Researcher: The site on this VWA-like domain-containing protein from a Gammaproteobacteria bacterium mixes greasy helix and strand surfaces with charged side chains. How can a nanobody cover the former while accommodating the latter?

Target: MIVAVDTSGSISETEIEQFISEIDAIKSLLRARITLLACDAGLAPDCPWVFESWDEFRLPGNIIGGGGTRFTPVFDWADMQDSAPDLLVYFTDADGPFPQQMPQYPVLWLVKGKTAVPWGQRVQLN

Starting nanobody: QVQLVETGGGSVQAGDSLTLSCAASERIENIFIVGWYRQVPGKEREPVAALILENGYTNYADSVEGRFTISRDNAKNTMYLRMSSLKPEDTAVYYCAAYVEPSPGRFRTYWGQGTQVTVSS

Modelled complex:
């Protein structure tokens, strides 16, 4: 599965813990290999980070961006892969332009704050 | 409080088929993921099969692929694991689980109590 993190703003330690807890629940059920992407206005140069199904999922210490908010680069990256992901999970405050067209695979938006999402499944963090 | 209950376990011979069922104590709406897991005493619980309901994506353990089928009957609110060509190595306690949205935006994982499957050679 793909896990994407919106790095356009600061992420508190409490928000990280809530995000990790939700990812752990999903990972436990699917026993999935995680491909981690970080995105502000564009994909972070060091992504992807890969966590095997037996690895502990952790956010890299250098994941902070701050250069605006776009979600499309994550979905464009996913479309360039040899196969679609089984699931994409996106951690964000949902404050930015969304792709107009939803992908063929399920998307979970893990939302900090109260902003709605235009499509996909919305999971409220906290 | 929602509880999952597995049924259909038992003792069978190698080569036989068995279907496990998982029902909720209350009707569950907005189920996102369902899965089956098994545990042999002294070992960690391992995934057997998982299903993402939105797109029908299925994932099977390599050891059961082609022999086991996960499914769900929405009308009966029941999850199934159809097991065919059973082997002694399939002997375990089988658990069902579901990742669900019981209230808007709030997700929870529910686990069953387990059912024993024993396969004799």
């Amino acid at each position: 599965m793909i896990v994407a993190v919106d790095t356009s703003g600061s992420i508190s330690e409490t928000e990280i813990e809530q995000f990790i807890s939700e990812i752990d629940a999903i990972k436990s059920l699917l026993r999935a290999r995680i491909t981690l992407l970080a995105c502000d206005a564009g994909l972070a140069p060091d992504c992807p980070w890969v966590f095997e199904s037996w690895d502990e999922f952790r956010l890299p210490g250098n994941i902070i961006g701050g250069g605006g908010t776009r979600f499309t680069p994550v979905f464009d990256w996913a479309d360039m892969q040899d196969s679609a992901p089984d699931l994409l999970v996106y951690f964000t405050d949902a404050d930015g332009p969304f792709p107009q067209q939803m992908p063929q695979y399920p998307v979970l938006w893990l939302v900090k704050g109260k902003t709605a999402v235009p499509w996909g499944q919305r999971v409220q963090l906290n | 409080q929602v509880q999952l209950v597995e049924t259909g376990g038992g003792s069978v011979q190698a080569g036989d088929s068995l279907t496990l069922s998982c029902a909720a104590s209350e009707r569950i709406e907005n189920i996102f993921i369902v899965g089956w897991y098994r545990q042999v005493p002294g070992k960690e619980r391992e995934p057997v099969a998982a299903l993402i309901l939105e797109n029908g994506y299925t994932n099977y353990a390599d050891s059961v692929e082609g022999r086991f089928t996960i499914s769900r009957d929405n009308a009966k609110n029941t999850m199934y694991l159809r097991m065919s060509s059973l082997k002694p190595e399939d002997t375990a306690v089988y658990y069902c689980a579901a990742y669900v949205e019981p209230s808007p935006g709030r997700f929870r994982t529910y686990w069953g109590q387990g059912t024993q499957v024993t396969v004799s050679s």

Modeller: Every structure and effect here comes from computer prediction, with nothing measured. Numbering is sequential along each chain. Each round changes the template, the best nanobody so far, which only an improvement replaces.

Researcher: Does changing asparagine 55 to serine and glycine 105 to aspartate improve binding?

Modeller: No, predicted binding declines. Ser55 keeps CDR2's contact with target Pro106. In CDR3, Asp105 retains the backbone hydrogen bond to target Gln124 and adds a salt bridge to Arg122, so the contacts don't explain the loss.

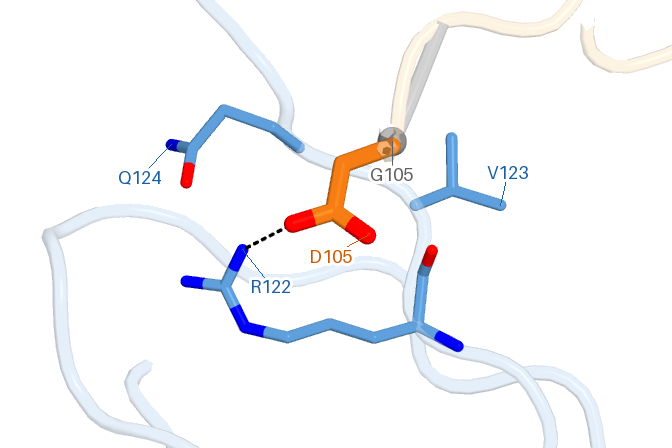
Glycine 105 to aspartate beside target Arg122 and Gln124, with old side chains gray, new ones orange and target residues blue. Throughout, dashed lines are the polar contacts of just the one model drawn; the description keeps to bonds found in a majority of the models.

Researcher: Would alanine 50 to threonine, isoleucine 52 to phenylalanine and glycine 105 to alanine give a firmer hold?

Modeller: No, a far weaker one is predicted, with no reliable pose. In the template, Ala50 and Ile52 both rest against target Leu30. Larger side chains may crowd it, though position 105 could also contribute.

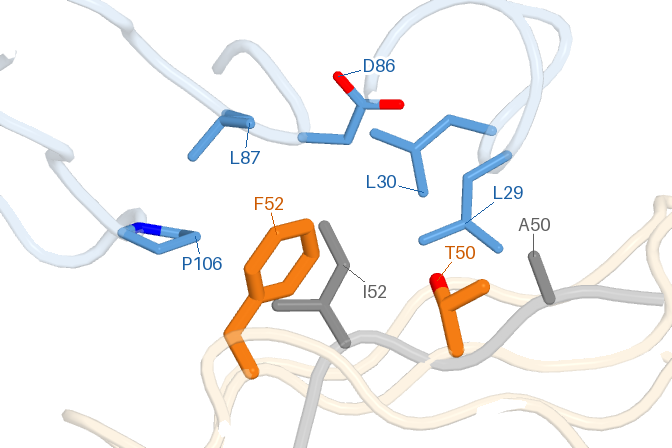
Isoleucine 52 to phenylalanine and alanine 50 to threonine near target Leu30 and Asp86.

Researcher: How does asparagine 55 to tyrosine fare alone?

Modeller: Far worse than the template, by prediction, and the placement is uncertain. Asn55 lies against target Pro106, where an aromatic ring may not fit.

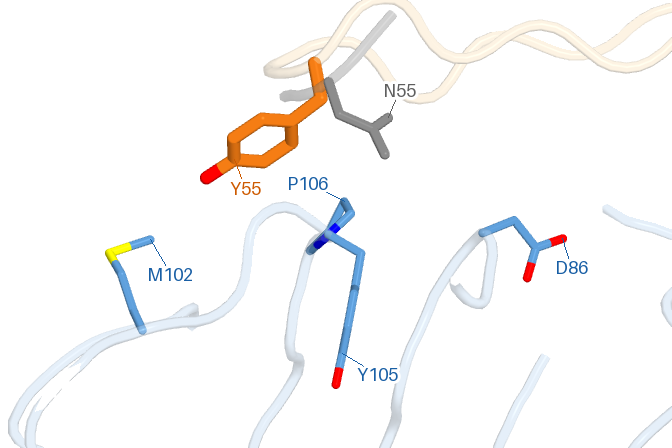
Asparagine 55 to tyrosine, overlaid on the template's pose near target Tyr105 and Pro106.

Researcher: Is there a gain from isoleucine 52 to lysine, alanine 97 to leucine and phenylalanine 107 to alanine?

Modeller: No, a large loss is expected, and no dependable complex emerges. Lys52 puts charge where isoleucine covered target Leu30, Ala107 removes a ring from target Gln121 and Val123, and Leu97 adds bulk near target Leu29. Any could be responsible.

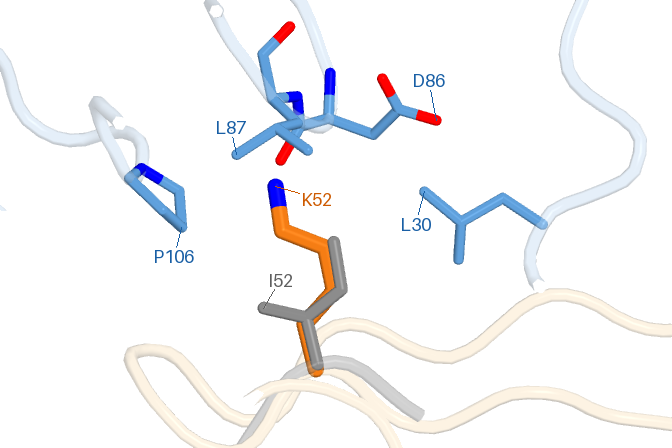
Isoleucine 52 to lysine, overlaid on the template's pose near target Leu30 and Asp86.

Researcher: Do tyrosine 57 to proline and glycine 105 to alanine improve binding?

Modeller: No, computed binding falls steeply. Tyr57 hydrogen-bonded to target Asp86, which proline only grazes, and Ala105 loses the backbone bond to target Gln124. The nanobody shifts, perhaps because both attachments go together.

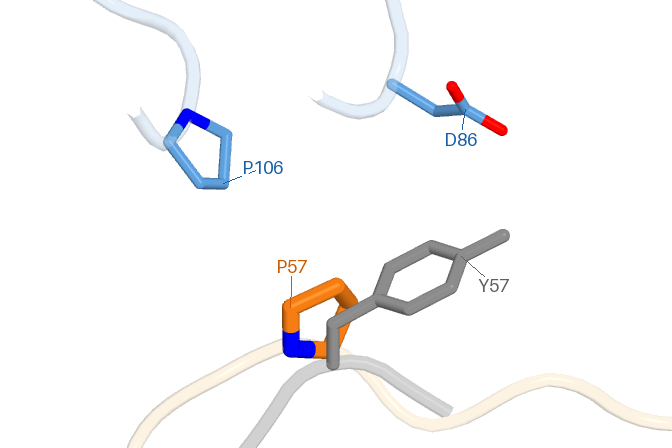
Tyrosine 57 to proline near target Asp86 and Pro106, with the old binder overlaid on the new pose.

Researcher: Would it hold more firmly with phenylalanine 32 to tyrosine, isoleucine 33 to alanine and proline 102 to isoleucine?

Modeller: No, much less firmly in the prediction, which finds no convincing pose. In CDR1, Phe32 covered target Leu87, Pro106 and Leu108, and Ile33 met Leu30. Adding a hydroxyl and trimming carbon may spoil that greasy fit. Binder Pro102 had no lasting contact, but could shape CDR3.

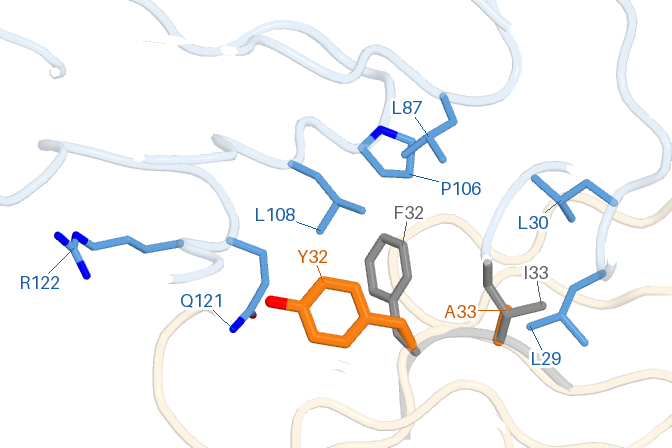
Phenylalanine 32 to tyrosine and isoleucine 33 to alanine, overlaid on the template's pose near target Leu30 and Leu108.

Researcher: How would tyrosine 57 to lysine with tyrosine 99 to phenylalanine fare?

Modeller: Likely worse, as modelled. Lys57 trades a hydrogen bond and packing for a salt bridge with target Asp86. Phe99 still lies on the target helix but lacks the hydroxyl that bonded to Glu22. The pose moves, and either change may be the cause.

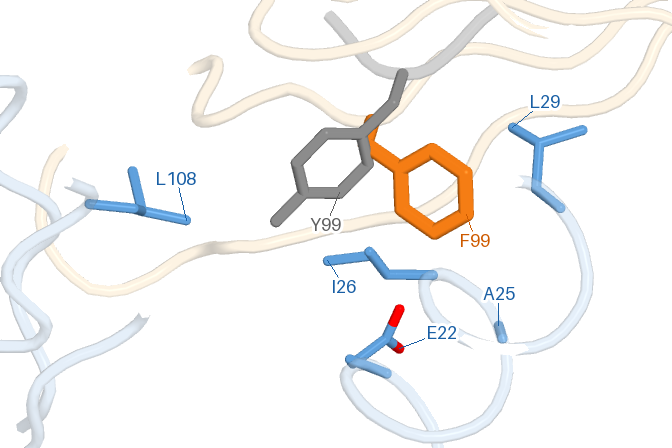
Tyrosine 99 to phenylalanine beside target Glu22, Ile26 and Leu29.

Researcher: Do valine 34 to methionine, glutamate 54 to leucine and asparagine 55 to alanine bring a gain?

Modeller: Yes, a predicted gain, making this the template. Positions 54 and 55 leave target Pro106 as the pose shifts: Leu54 meets target Gln121, Ala55 meets Leu87, and binder Phe32 reaches Ile26 and Leu110. Met34 makes no stable contact. A less polar CDR2 plausibly suits this surface, though the three share the credit.

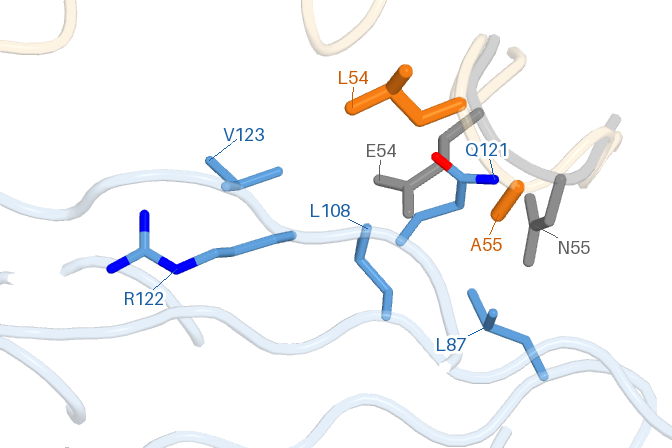
Glutamate 54 to leucine and asparagine 55 to alanine near target Leu87 and Gln121, with the old binder overlaid on the new pose.

Researcher: Does binding improve with tyrosine 57 to aspartate, tyrosine 99 to phenylalanine and glycine 105 to leucine?

Modeller: No, predicted binding drops sharply, with no trustworthy pose. The template's Tyr57 now spans target Met1, Leu30, Asp86 and Leu87. Aspartate would shrink that cover and might repel Asp86. Phe99 cannot hydrogen-bond to target Glu22, and Leu105 replaces a flexible glycine that only brushed the target.

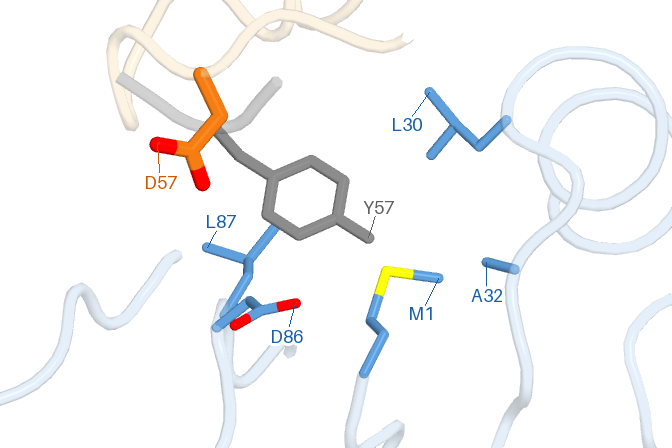
Tyrosine 57 to aspartate near target Met1, Leu30, Asp86 and Leu87.

Researcher: Would alanine 55 to lysine and tyrosine 57 to tryptophan tighten the hold?

Modeller: No, it is expected to loosen greatly. Lys55 loses target Leu87, and Trp57 leaves tyrosine's patch for target Tyr105 and Pro106 as the nanobody moves. Perhaps one or both are too large for the previous arrangement.

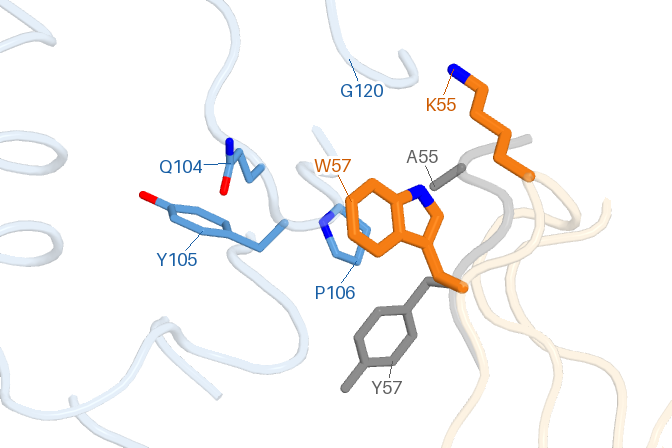
Tyrosine 57 to tryptophan and alanine 55 to lysine near target Tyr105 and Pro106, with the old binder overlaid on the new pose.

Researcher: How does leucine 54 to aspartate compare?

Modeller: Far worse, by prediction. Asp54 touches target Val123 instead of Gln121, while binder Ala50 and Ala55 lose target Leu30 and Leu87. This single change suggests that a carboxylate, costly to strip of water, unsettles CDR2 here.

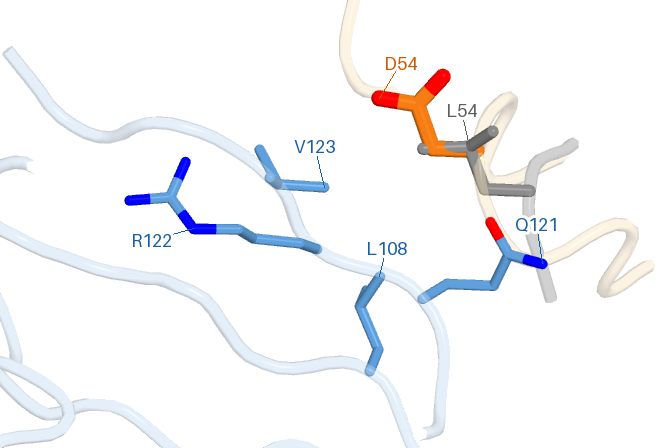
Leucine 54 to aspartate beside target Gln121 and Val123.

Researcher: Do leucine 54 to phenylalanine and tyrosine 57 to aspartate gain binding?

Modeller: No, the computed loss is large and the pose unresolved. Phe54 is greasy but bulkier than the leucine against target Gln121, and Asp57 again brings negative charge toward target Asp86. Their effects can't be separated.

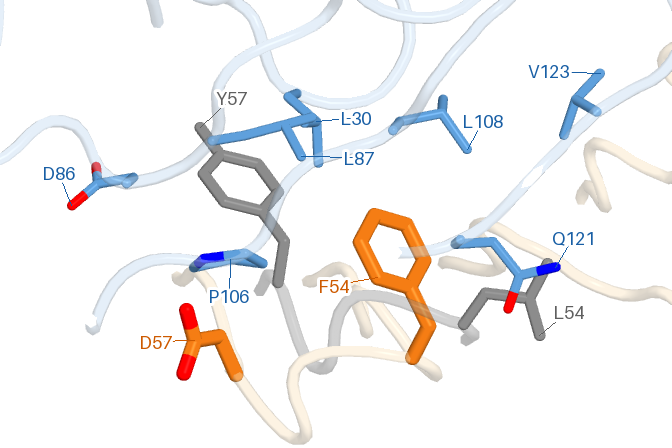
Leucine 54 to phenylalanine and tyrosine 57 to aspartate near target Asp86, Leu87 and Gln121.

Researcher: Does threonine 109 to phenylalanine improve binding?

Modeller: No, it declines heavily in the prediction. The CDR3 threonine only skimmed target Leu29, whereas phenylalanine presses against it. That looks favorable, so the contacts leave this result unexplained.

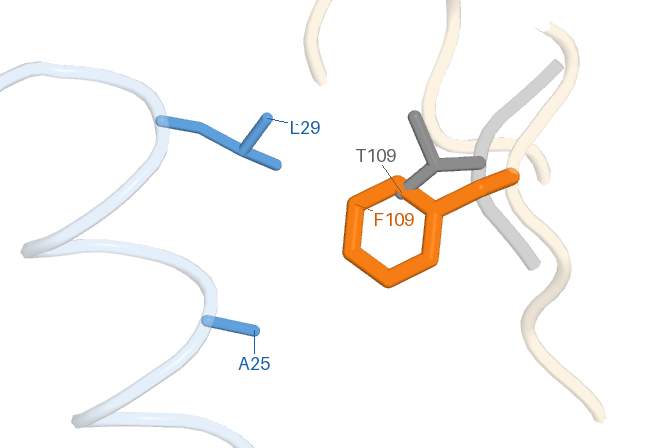
Threonine 109 to phenylalanine beside target Ala25 and Leu29.

Researcher: Would arginine 106 to proline make the hold firmer?

Modeller: Yes, it is predicted to be firmer, and this becomes the template. Neither side chain keeps contact with the target, but binder Glu101 gains a hydrogen bond to target Asn126, and binder Phe107 gains target Val123. Proline restricts the backbone and may steady CDR3.

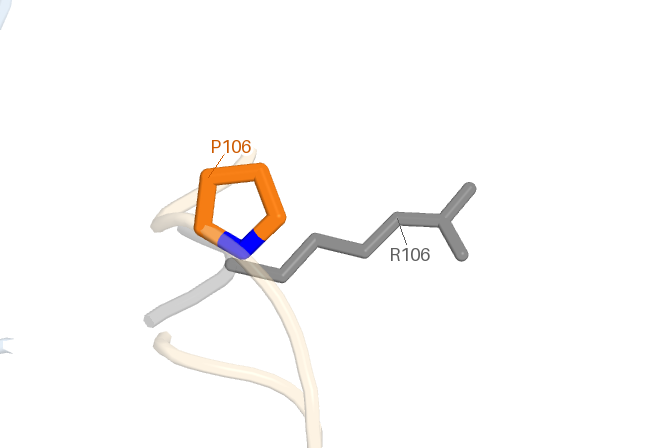
Arginine 106 to proline, with no target residue close enough to draw.

Researcher: How would leucine 54 to phenylalanine, tyrosine 99 to asparagine and phenylalanine 107 to tyrosine fare?

Modeller: Likely far worse, as computed. Phe54 slips from target Gln121 to Val123. Asn99 keeps target Leu29 but loses Ala25 and the Glu22 hydrogen bond. Tyr107 leaves target Val123 and Leu125, touching Glu22 and Ala25. Each loss could matter.

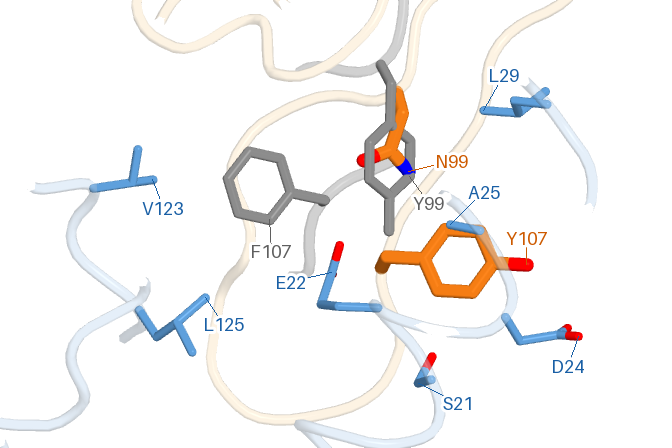
Phenylalanine 107 to tyrosine and tyrosine 99 to asparagine near target Glu22, Leu29 and Val123.

Researcher: Is serine 103 to threonine a gain?

Modeller: No, it is predicted to be neutral, so serine stays. Neither residue engages the target from this CDR3 position, so the extra methyl probably matters little.

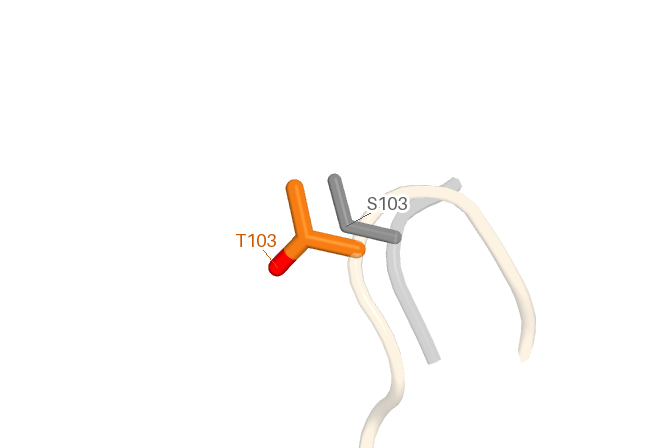
Serine 103 to threonine, with no target residue close enough to draw.

Researcher: Do leucine 53 to valine and proline 102 to valine improve binding?

Modeller: Yes, modelled binding improves, and both enter the template. Neither position has lasting target contact before or after. An effect on the shape of CDR2 or CDR3 is possible, but the contacts offer no explanation.

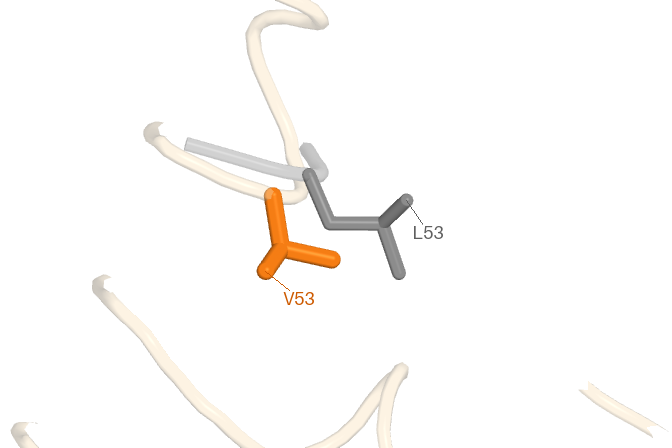
Leucine 53 to valine, with no target residue close enough to draw.

Researcher: Would isoleucine 33 to methionine hold more firmly?

Modeller: No, less firmly, by prediction. Met33 keeps target Ile26 and Leu29 and adds Leu30, while CDR3 gains contacts too. Those additions don't account for the decline, though methionine's flexibility may carry a cost.

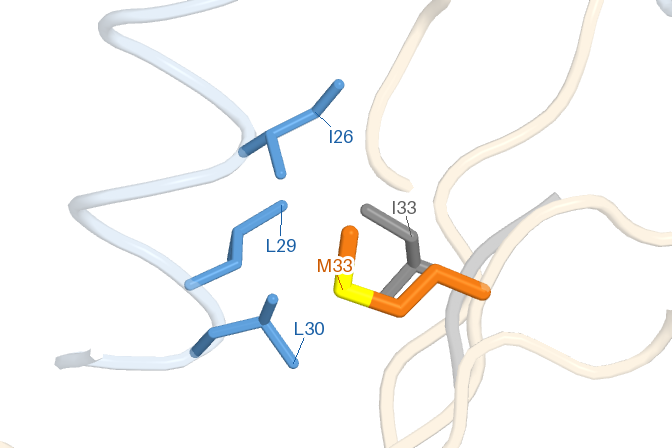
Isoleucine 33 to methionine beside target Ile26, Leu29 and Leu30.

Researcher: Which design is best overall?

Modeller: The template carrying Met34, Val53, Leu54, Ala55, Val102 and Pro106. It is predicted to bind far better than the start, with a confidently modelled interface.

Final nanobody: QVQLVETGGGSVQAGDSLTLSCAASERIENIFIMGWYRQVPGKEREPVAALIVLAGYTNYADSVEGRFTISRDNAKNTMYLRMSSLKPEDTAVYYCAAYVEVSPGPFRTYWGQGTQVTVSS

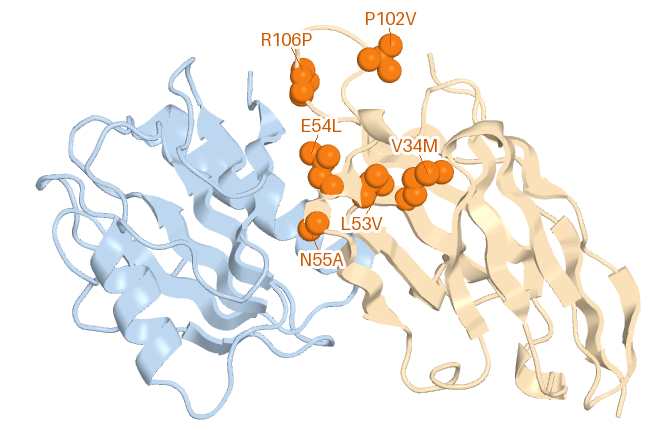
The final complex, with the target pale blue, the binder pale orange and side chains that differ from the start as orange spheres.

Researcher: What does this target want from a binder?

Modeller: The predictions favor fitted hydrophobic cover. Binder Phe32, Ile33, Ala50 and Ile52 together cover target Ile26, Leu29, Leu30, Leu108 and Leu110. Position 54 favors leucine against target Gln121, position 55 a small residue against Leu87, and position 107 phenylalanine against Val123 and Leu125.

Tyrosines appear to suit the mixed patches: Tyr57 spans target Leu30, Asp86 and Leu87, and Tyr99 covers Leu29 while bonding to Glu22, although neither is changed alone. Binder Tyr37 and Asn59 hydrogen-bond to the target backbone, Glu46 pairs with target Arg31, and Glu101 bonds to Asn126. Just off the interface, proline is favored at binder position 106.

The predictions disfavor aspartate at 54, methionine at 33, tyrosine at 55 and phenylalanine at 109, and they caution against assuming that an extra contact or salt bridge strengthens binding.